Student: What is the target here, and where does the binder sit on it? I have these two sequences.
Target: MEFQIPDMSCGGCANAITRAVTGLDPEAKLDVDVAVKIVKVASTLPPERVIEVIEAAGFHPSLKR
Starting nanobody: QVQLVESGGGLVQAGGSLRLSCAASGSTSRGNIMGWYRQAPGKQRELVAAILGSGFETYADSVKGRFTISRDNAKNTVYLQMNSLKPGDTAVYYCNLQLLSKEDVREYWGQGTQVTVSS

Folding the sequences together gives this model.
Amino acid sequence: MEFQIPDMSCGGCANAITRAVTGLDPEAKLDVDVAVKIVKVASTLPPERVIEVIEAAGFHPSLKR
Amino acid sequence: QVQLVESGGGLVQAGGSLRLSCAASGSTSRGNIMGWYRQAPGKQRELVAAILGSGFETYADSVKGRFTISRDNAKNTVYLQMNSLKPGDTAVYYCNLQLLSKEDVREYWGQGTQVTVSS
């Protein structure tokens, strides 16, 4: 899964997103690129639930195809 | 500052049921994840179930269909209904709260409650 997160601008954002997603799926693997505002997620979670937890952290993700 | 108070553990025979409760004091309006972890002697702590404020539930494969997580957002309380218990469910069960933000995640743990399932 791949998400665009335009409001990912801070130094702590990568860790915040990673911990939010791994809070639901501890086996999730994330690759966070703050410069290009893209997060890649390998998880058994549905994409809409990954969006939901990242939104709960205060971000505005959108699913890339 | 948040404190987590767990209750509901104990000794039960295989096939029985227990209900765990965890109340969070000093609750926040932030997005959060509440959940239950367990740790058996000699094993790593593992996620059992977690629930978002929206009500989305996730479960470890080993407990799916037997355990149900729920939450009361007004009371900042999470519950774990454990049915069809097996001796392999024997562990210390820990309540967990993660407060989410753009900068960090703040994590809180309960002291744990023992669940023992006898055959």

Tutor: The target is an HMA domain-containing protein from Burkholderiaceae, and the sequence may be only one domain of it. HMA domains are known for binding metal ions, usually through a pair of cysteines like C10 and C13 here. The structures and the binding effects discussed below are all computed, by judging modelled interfaces, and nothing was measured.

The site spans two helical stretches, from G12 to L24 and from R49 to A57, plus nearby loops holding D7, C10, P26, L45, G58 and F59. It mixes small or oily residues (A16, A20, L24, V53, A56, A57) with charged ones (D7, R19, R49, E52).

Student: And how does the starting nanobody meet it?

Tutor: Numbering runs straight along each chain. In CDR1, binder I33 lies against target G23, L24 and V53. In CDR2, L52 and F56 cover L24 and its neighbours, while S54 hydrogen-bonds to E52. In CDR3, L100 rests on A20, A56 and A57, K102 forms a salt bridge with D7, and V105 meets A16 and R19.

Student: The first candidate carries the mutations S101G and K102P, both in CDR3. What did the old residues do?

Tutor: Binder S101 only grazes target A16, A57 and F59. K102 does more: besides its salt bridge with D7, it shares a backbone-to-backbone hydrogen bond with A57 and lies against G58 and F59. The candidate ranks lower in the predictions, so the parent sequence stays as it was. P102 keeps only F59. Proline has no charge to offer D7, which probably contributes, though two mutations changed together.

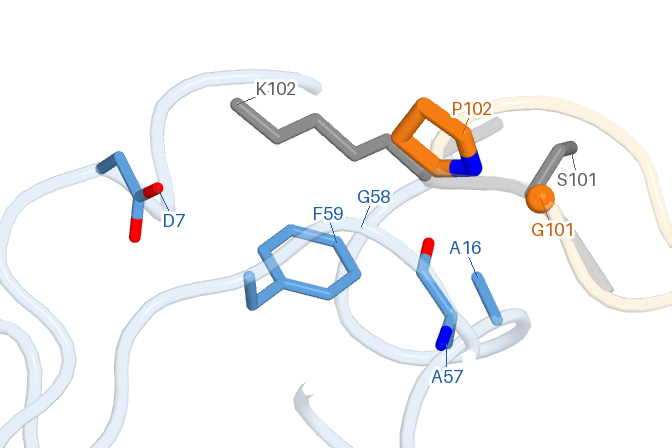
Close-up of S101G and K102P, with the old side chains in gray, the new ones in orange and target residues D7, A16, A57, G58 and F59 in blue. These views use one predicted model apiece and draw its polar contacts as dashes; the discussion ignores those that don't recur across predictions.

Student: Next come S101K and E103T, again in CDR3.

Tutor: S101 has the same light contacts as before, and binder E103 lightly touches target C10, G12 and A16. Together the mutations are predicted to diminish binding by a large margin, and neither is kept. K101 still brushes A16 and A57, while T103 brushes C10, G12 and C13. Such small shifts don't explain so large a drop, and the pair can't be separated.

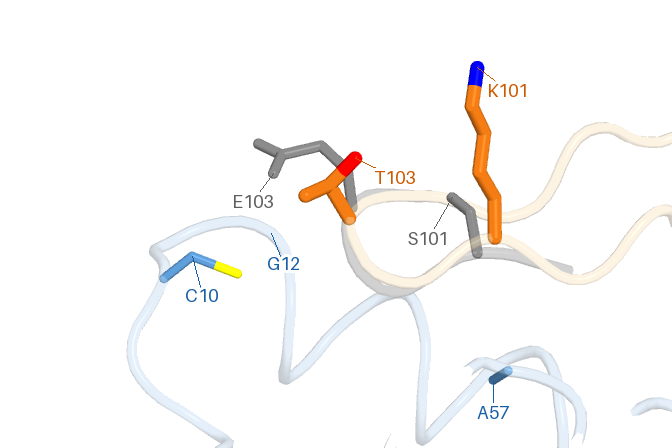
Close-up of S101K and E103T, with target residues C10, G12 and A57.

Student: What about S54R in CDR2 with L100F in CDR3?

Tutor: S54 hydrogen-bonds to target E52, and L100 sits on A20, A56 and A57. This candidate is expected to reduce affinity greatly, and the parent sequence is unchanged. The model gives no placement for R54 or F100 that can be trusted, so there are no new contacts to read. One possibility is that phenylalanine is too bulky for the spot leucine fills, but R54 may be at fault instead.

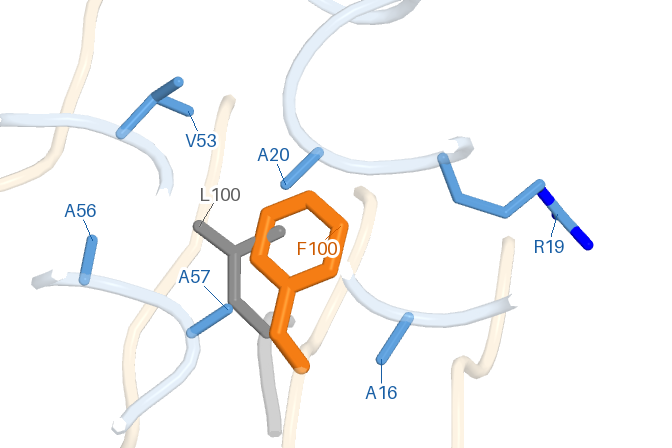
Close-up of L100F, with target residues A16, R19, A20, V53, A56 and A57.

Student: The next candidate pairs G31V in CDR1 with L52I in CDR2. Both are oily replacements.

Tutor: G31 just grazes target A56, whereas L52 contacts L24, E52 and V53. In the predictions the pair ranks far lower, so G31 and L52 remain. V31 does gain a firmer contact with A56, but I52 loses V53, and binder F56 loses L24. Isoleucine is as oily as leucine but branched differently, so shape may matter here; the contacts can't say which mutation costs more.

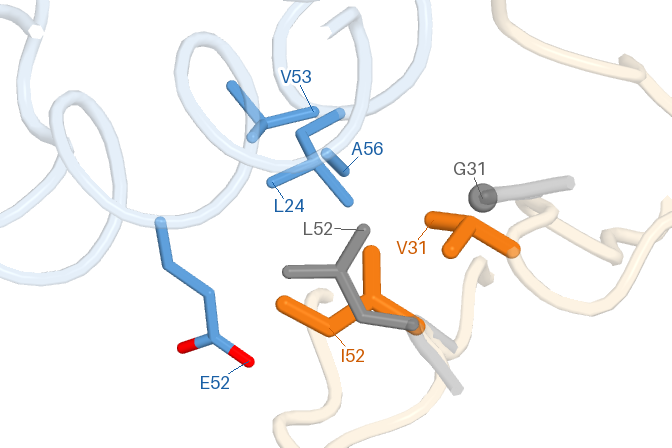
Close-up of G31V and L52I, with target residues L24, E52, V53 and A56.

Student: Now L100W and K102L, both in CDR3.

Tutor: L100 covers the alanines A20, A56 and A57 on the target, and K102 holds D7 by charge while also meeting A57, G58 and F59. Swapping both is predicted to diminish binding severely, and the parent sequence stands. Neither new side chain has a reliable modelled position. Leucine at 102 certainly can't form a salt bridge, and tryptophan is much larger than leucine, so either could plausibly hurt.

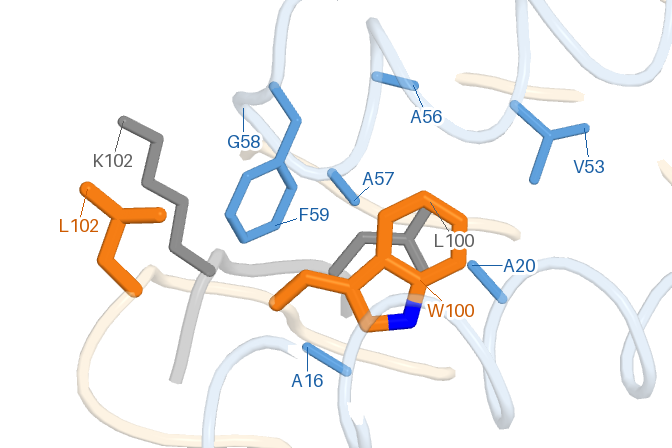
Close-up of L100W and K102L, with target residues A16, A20, V53, A56, A57, G58 and F59.

Student: Then Q98M with K102R. One swaps a polar side chain for an oily one, the other a positive charge for another.

Tutor: Binder Q98 lightly touches target R19 and G23, and K102 has the contacts just described. This candidate is expected to enhance affinity, so M98 and R102 both enter the parent sequence. M98 now rests more firmly on R19. R102 keeps everything lysine had, and its side chain adds hydrogen bonds to the backbone of D7 and G58. Arginine can form more hydrogen bonds than lysine, which may help, but the gain belongs to the pair.

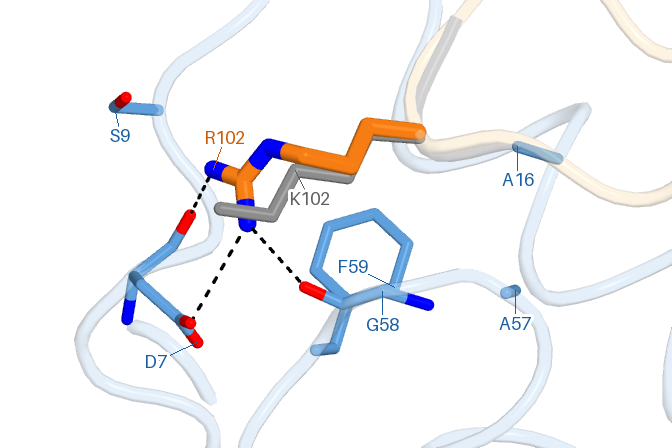
Close-up of K102R, with target residues D7, S9, A16, A57, G58 and F59.

Student: With that parent sequence, what happens with I33R in CDR1 and V105A in CDR3?

Tutor: I33 contacts target G23, L24 and V53. V105 lies on A16 and R19, and its backbone hydrogen-bonds to R19. The double mutant ranks much lower in the predictions, and both old residues stay. R33's side chain gains a hydrogen bond to the backbone of G23 but leaves V53; A105 keeps R19 yet loses A16. Binder F56 and M98 also lose contacts, with L24 and R19 respectively. A likely reason is lost oily contact, since one replacement is charged and the other smaller.

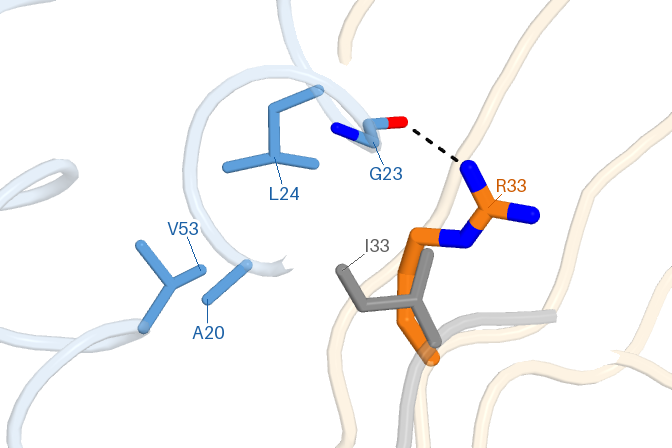
Close-up of I33R, with target residues A20, G23, L24 and V53.

Student: F56S in CDR2 and R102S in CDR3 put serine at both positions.

Tutor: F56 spreads over target L24, L45 and R49. R102 forms the salt bridge with D7 and the hydrogen bonds to D7, A57 and G58. Replacing both is predicted to weaken binding drastically, so F56 and R102 are retained. The model can't place either serine with confidence. Serine is small and uncharged, so it can replace neither the aromatic surface nor the positive charge, which fits the drop without dividing the blame.

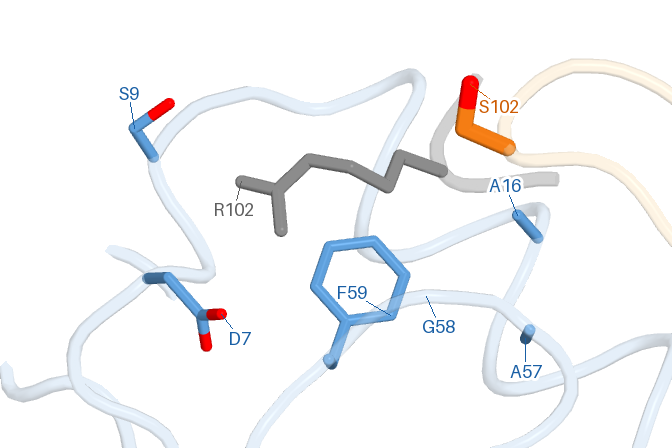
Close-up of R102S, with target residues D7, S9, A16, A57, G58 and F59.

Student: What about S101G together with R102K, which brings lysine back?

Tutor: S101 merely grazes A16, A57 and F59 on the target, and R102 has its full set of contacts. Predicted binding is essentially level with the parent sequence, which is therefore kept as it is. K102 gives up the side-chain hydrogen bonds to D7 and G58 but holds the salt bridge, the backbone pairing with A57, and G58 and F59. The retained positive charge may be what counts most. It also leaves open how much K102R contributed to the earlier gain.

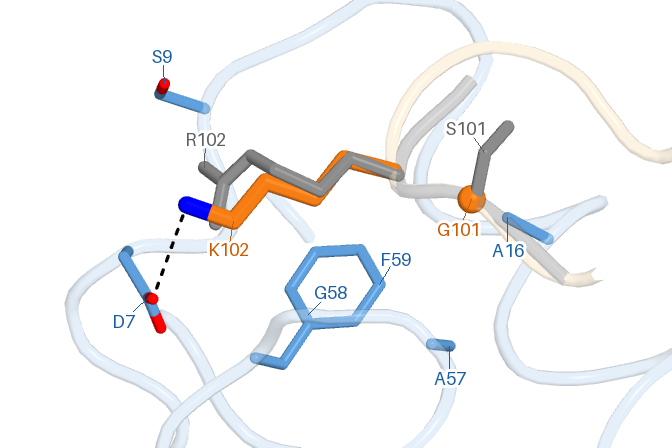
Close-up of S101G and R102K, with target residues D7, S9, A16, A57, G58 and F59.

Student: Moving to CDR2, the next mutations are G53S and S54N.

Tutor: G53 has no steady contact with the target, and S54 hydrogen-bonds to E52. This candidate ranks higher in the predictions, and the parent sequence now includes S53 and N54. Yet the contacts hardly explain why: S53 still touches nothing steadily, N54 keeps the bond to E52, and binder I33 even loses V53. What can be said is that asparagine, also polar, preserves the E52 link.

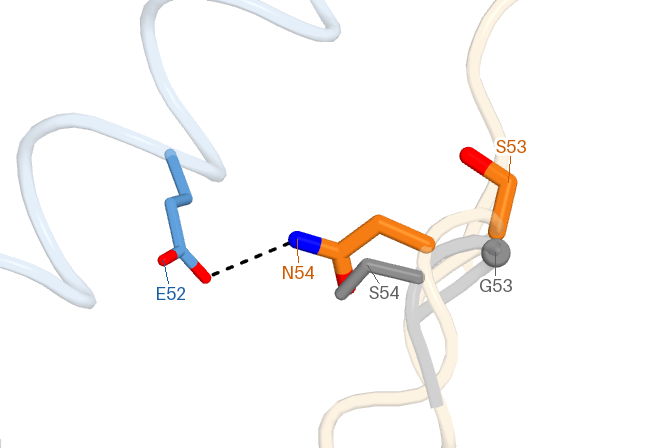
Close-up of G53S and S54N, with target residue E52.

Student: Now A50S in CDR2 and E107L in CDR3.

Tutor: A50 lightly touches target G23 and L24, while E107 forms a salt bridge with R19. The pair is expected to reduce affinity sharply, so neither is adopted. S50 grazes only L24, and L107 only brushes R19, though binder M98 picks up G23. Leucine has no negative charge for R19, so the lost salt bridge is a reasonable suspect, with A50S still a possible contributor.

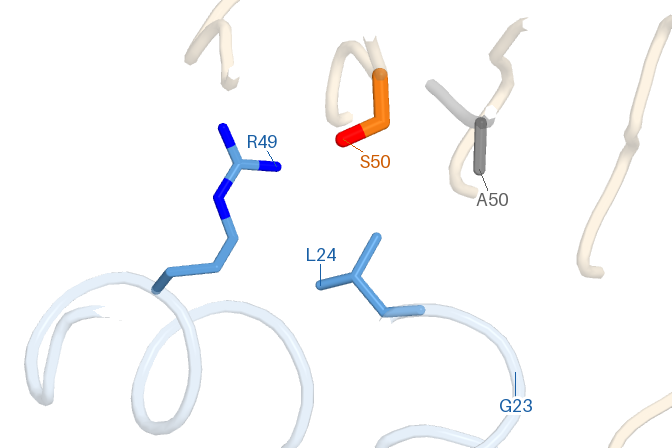
Close-up of A50S, with target residues G23, L24 and R49.

Student: S101G returns, now with R102P.

Tutor: The old contacts are S101's light touches and R102's dense network around target D7, A57, G58 and F59. Predicted binding falls a long way, and the parent sequence keeps S101 and R102. P102 retains only F59. This one is instructive: S101G with lysine at 102 came out level, so the drop here points to proline itself. Losing the positive charge opposite D7 is a likely part of it.

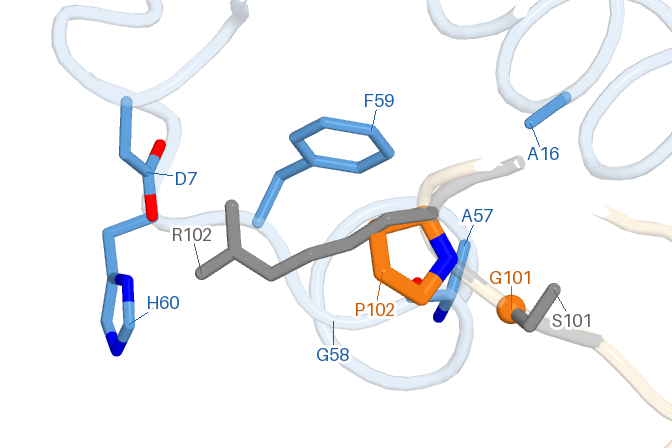
Close-up of S101G and R102P, with target residues D7, A16, A57, G58, F59 and H60.

Student: T28I in CDR1 and E57A in CDR2 come next. Do those positions touch the target at all?

Tutor: Not steadily, either of them. Even so, the candidate is predicted to boost binding, and I28 and A57 join the parent sequence. The new binder residues make no steady contact either, and T58 on the binder loses its packing against target L24. Nothing in the contacts accounts for the gain, so it is best treated as an unexplained result for the pair.

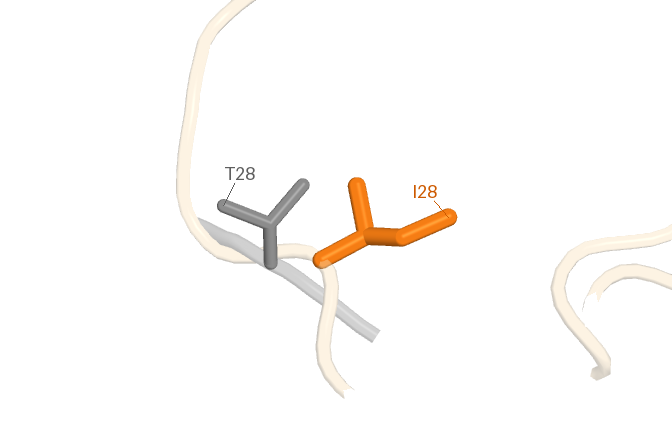
Close-up of T28I, with no target residue close enough to be drawn.

Student: Then S101F and E107W, two aromatic residues in CDR3.

Tutor: S101 grazes A16, A57 and F59 of the target; E107 holds R19 through a salt bridge. The candidate ranks lower in the predictions, and the parent sequence is retained. F101 still only brushes A16 and A57, and W107 only brushes R19. Binder L52 gains L24 and M98 gains G23, which evidently doesn't compensate. The missing negative charge opposite R19 may be the reason, though F101 came along with it.

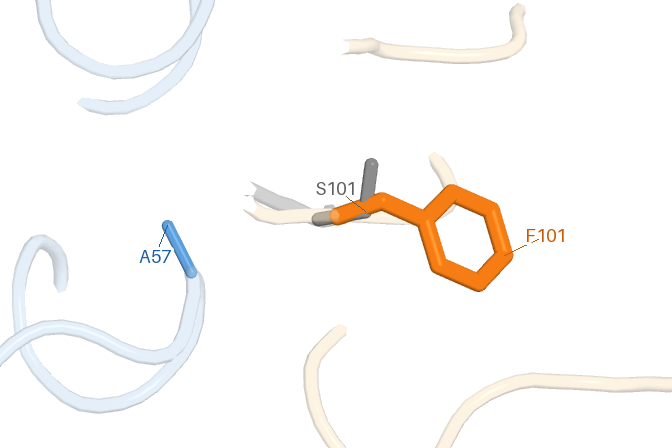
Close-up of S101F, with target residue A57.

Student: G31Q in CDR1 goes with L52I in CDR2. Isoleucine appeared there before, beside V31.

Tutor: G31 barely reaches target A56, and in the current parent sequence L52 meets E52 and V53. The pair is predicted to diminish binding, so G31 and L52 are kept. Q31 makes a firmer contact with A56, while I52 trades E52 for L24. That exchange gives no clear reason for the loss. Isoleucine has now accompanied a drop twice, but never alone.

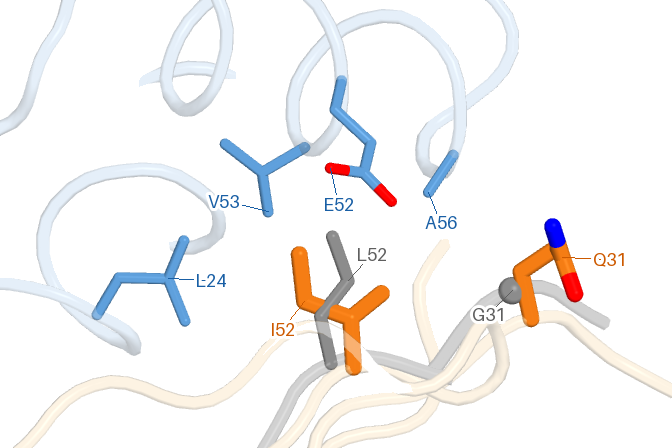
Close-up of G31Q and L52I, with target residues L24, E52, V53 and A56.

Student: How about F56R in CDR2 with E107W in CDR3?

Tutor: F56 covers L24, L45 and R49 on the target, and E107 pairs with R19. Together the mutations are expected to reduce affinity heavily, and both are dropped. R56 does form a salt bridge with E52, but it also lies near R49, which carries the same charge, and it leaves L24 and L45. W107 just grazes G23. Exchanging aromatic surface for a charge beside another positive one is probably unfavourable, and the loss of E107 may add to it.

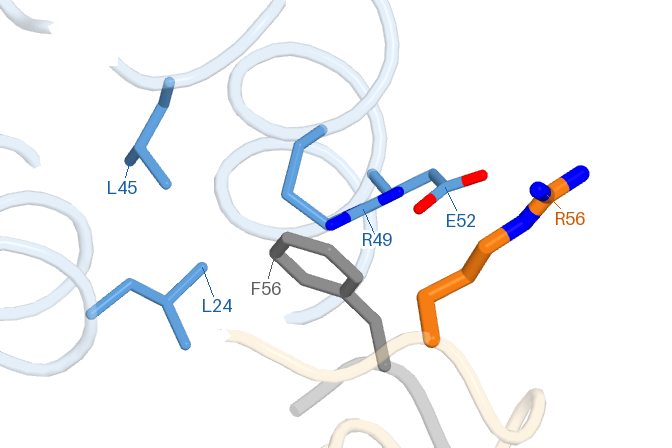
Close-up of F56R, with target residues L24, L45, R49 and E52.

Student: L100S and S101D are neighbours in CDR3. What do they replace?

Tutor: L100 provides oily contact with target A20, A56 and A57, and S101 gives its usual light touches. This candidate ranks far lower in the predictions, leaving the parent sequence as it was. Neither S100 nor D101 has a dependable modelled position. Serine is smaller and more polar than leucine, so it probably can't supply the same oily contact, although D101 could also be harmful.

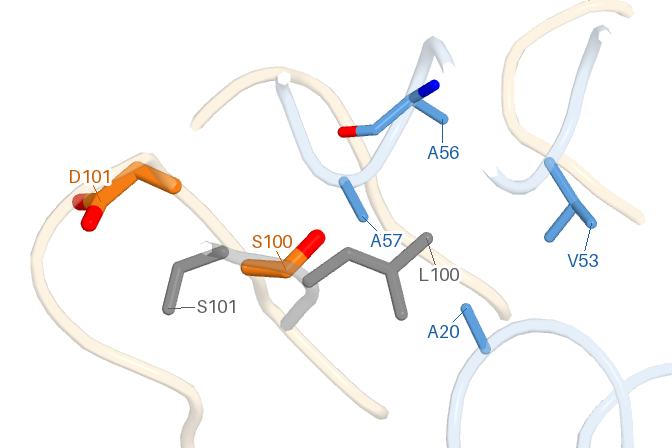
Close-up of L100S and S101D, laid onto the earlier design's pose, with target residues A20, V53, A56 and A57.

Student: F56L and E107I use oily side chains in CDR2 and CDR3.

Tutor: F56 reaches target L24, L45 and R49, and E107 forms the salt bridge with R19. The pair is predicted to cut binding strongly, so F56 and E107 stay. L56 keeps only R49. I107 still lies against R19 but without the charge pairing, and binder E103 loses C10. Leucine is oily but smaller than phenylalanine and not aromatic, so lost coverage and lost charge pairing are both plausible causes.

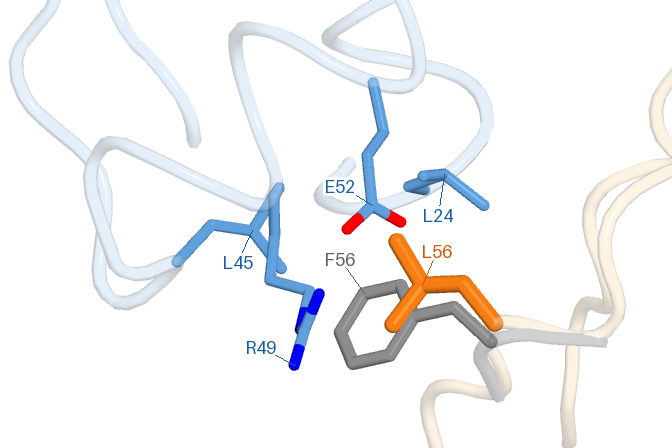
Close-up of F56L, with target residues L24, L45, R49 and E52.

Student: And L100W with V105E, both in CDR3?

Tutor: L100 sits on the target's A20, A56 and A57, and V105 on A16 and R19, with its backbone also bonded to R19. The candidate is expected to reduce affinity by a wide margin, and the parent sequence is unchanged. No trustworthy placement emerges for W100 or E105. Tryptophan's bulk may be the trouble at 100, but the modelled contacts can't confirm it or clear E105.

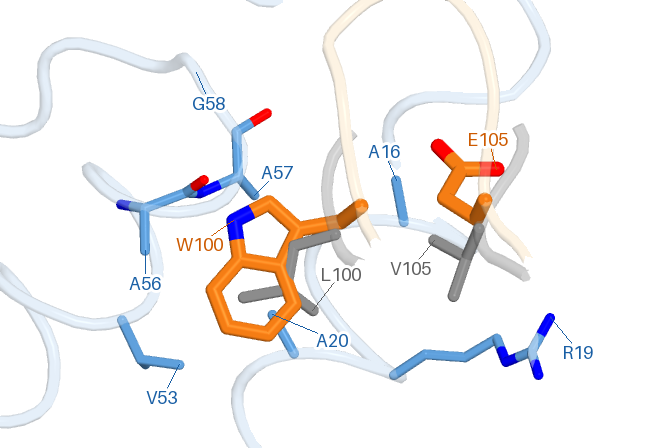
Close-up of L100W and V105E, laid onto the earlier design's pose, with target residues A16, R19, A20, V53, A56, A57 and G58.

Student: So which design stands as the best overall?

Tutor: The one carrying T28I, G53S, S54N, E57A, Q98M and K102R. It ranks far higher than the starting nanobody in the predictions, and its modelled interface is a confident one.
Final nanobody: QVQLVESGGGLVQAGGSLRLSCAASGSISRGNIMGWYRQAPGKQRELVAAILSNGFATYADSVKGRFTISRDNAKNTVYLQMNSLKPGDTAVYYCNLMLLSREDVREYWGQGTQVTVSS

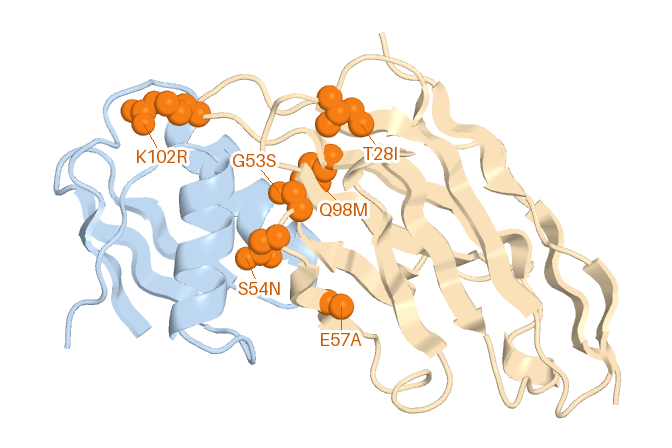
The whole final complex, with the target in pale blue, the binder in pale orange and the side chains that differ from the start as orange spheres.

Student: What, then, does this target want from a binder?

Tutor: The predictions favor a positive side chain at binder position 102, facing target D7. Lysine and arginine both serve, while proline, leucine and serine all accompany losses, and proline's is the best isolated. At 107 they favor a negative charge for R19: leucine, isoleucine and tryptophan each came with a drop, though always beside another mutation.

The oily positions look equally demanding. Leucine at 100 suits the small alanines A20, A56 and A57, and phenylalanine, tryptophan and serine all fared much worse in company. Phenylalanine at 56 covers L24, L45 and R49, where serine, arginine and leucine did not hold up. Leucine at 52, isoleucine at 33 and valine at 105 are also best left alone, on thinner evidence.

At 54, a small polar residue that keeps the hydrogen bond to E52 is favored; asparagine came with a gain, arginine with a large loss. Methionine at 98 is promising but was only tried with K102R. Position 101 tolerates glycine beside K102, while lysine, phenylalanine and aspartate there all appeared in weaker candidates. The gain with I28 and A57 shows that predicted improvements can also come from positions without steady contact, for reasons the contacts don't reveal.

So avoid removing the charges that face D7 and R19, and avoid polar or oversized replacements where the binder's oily side chains meet the helices. Whether any of these designs truly binds remains unknown.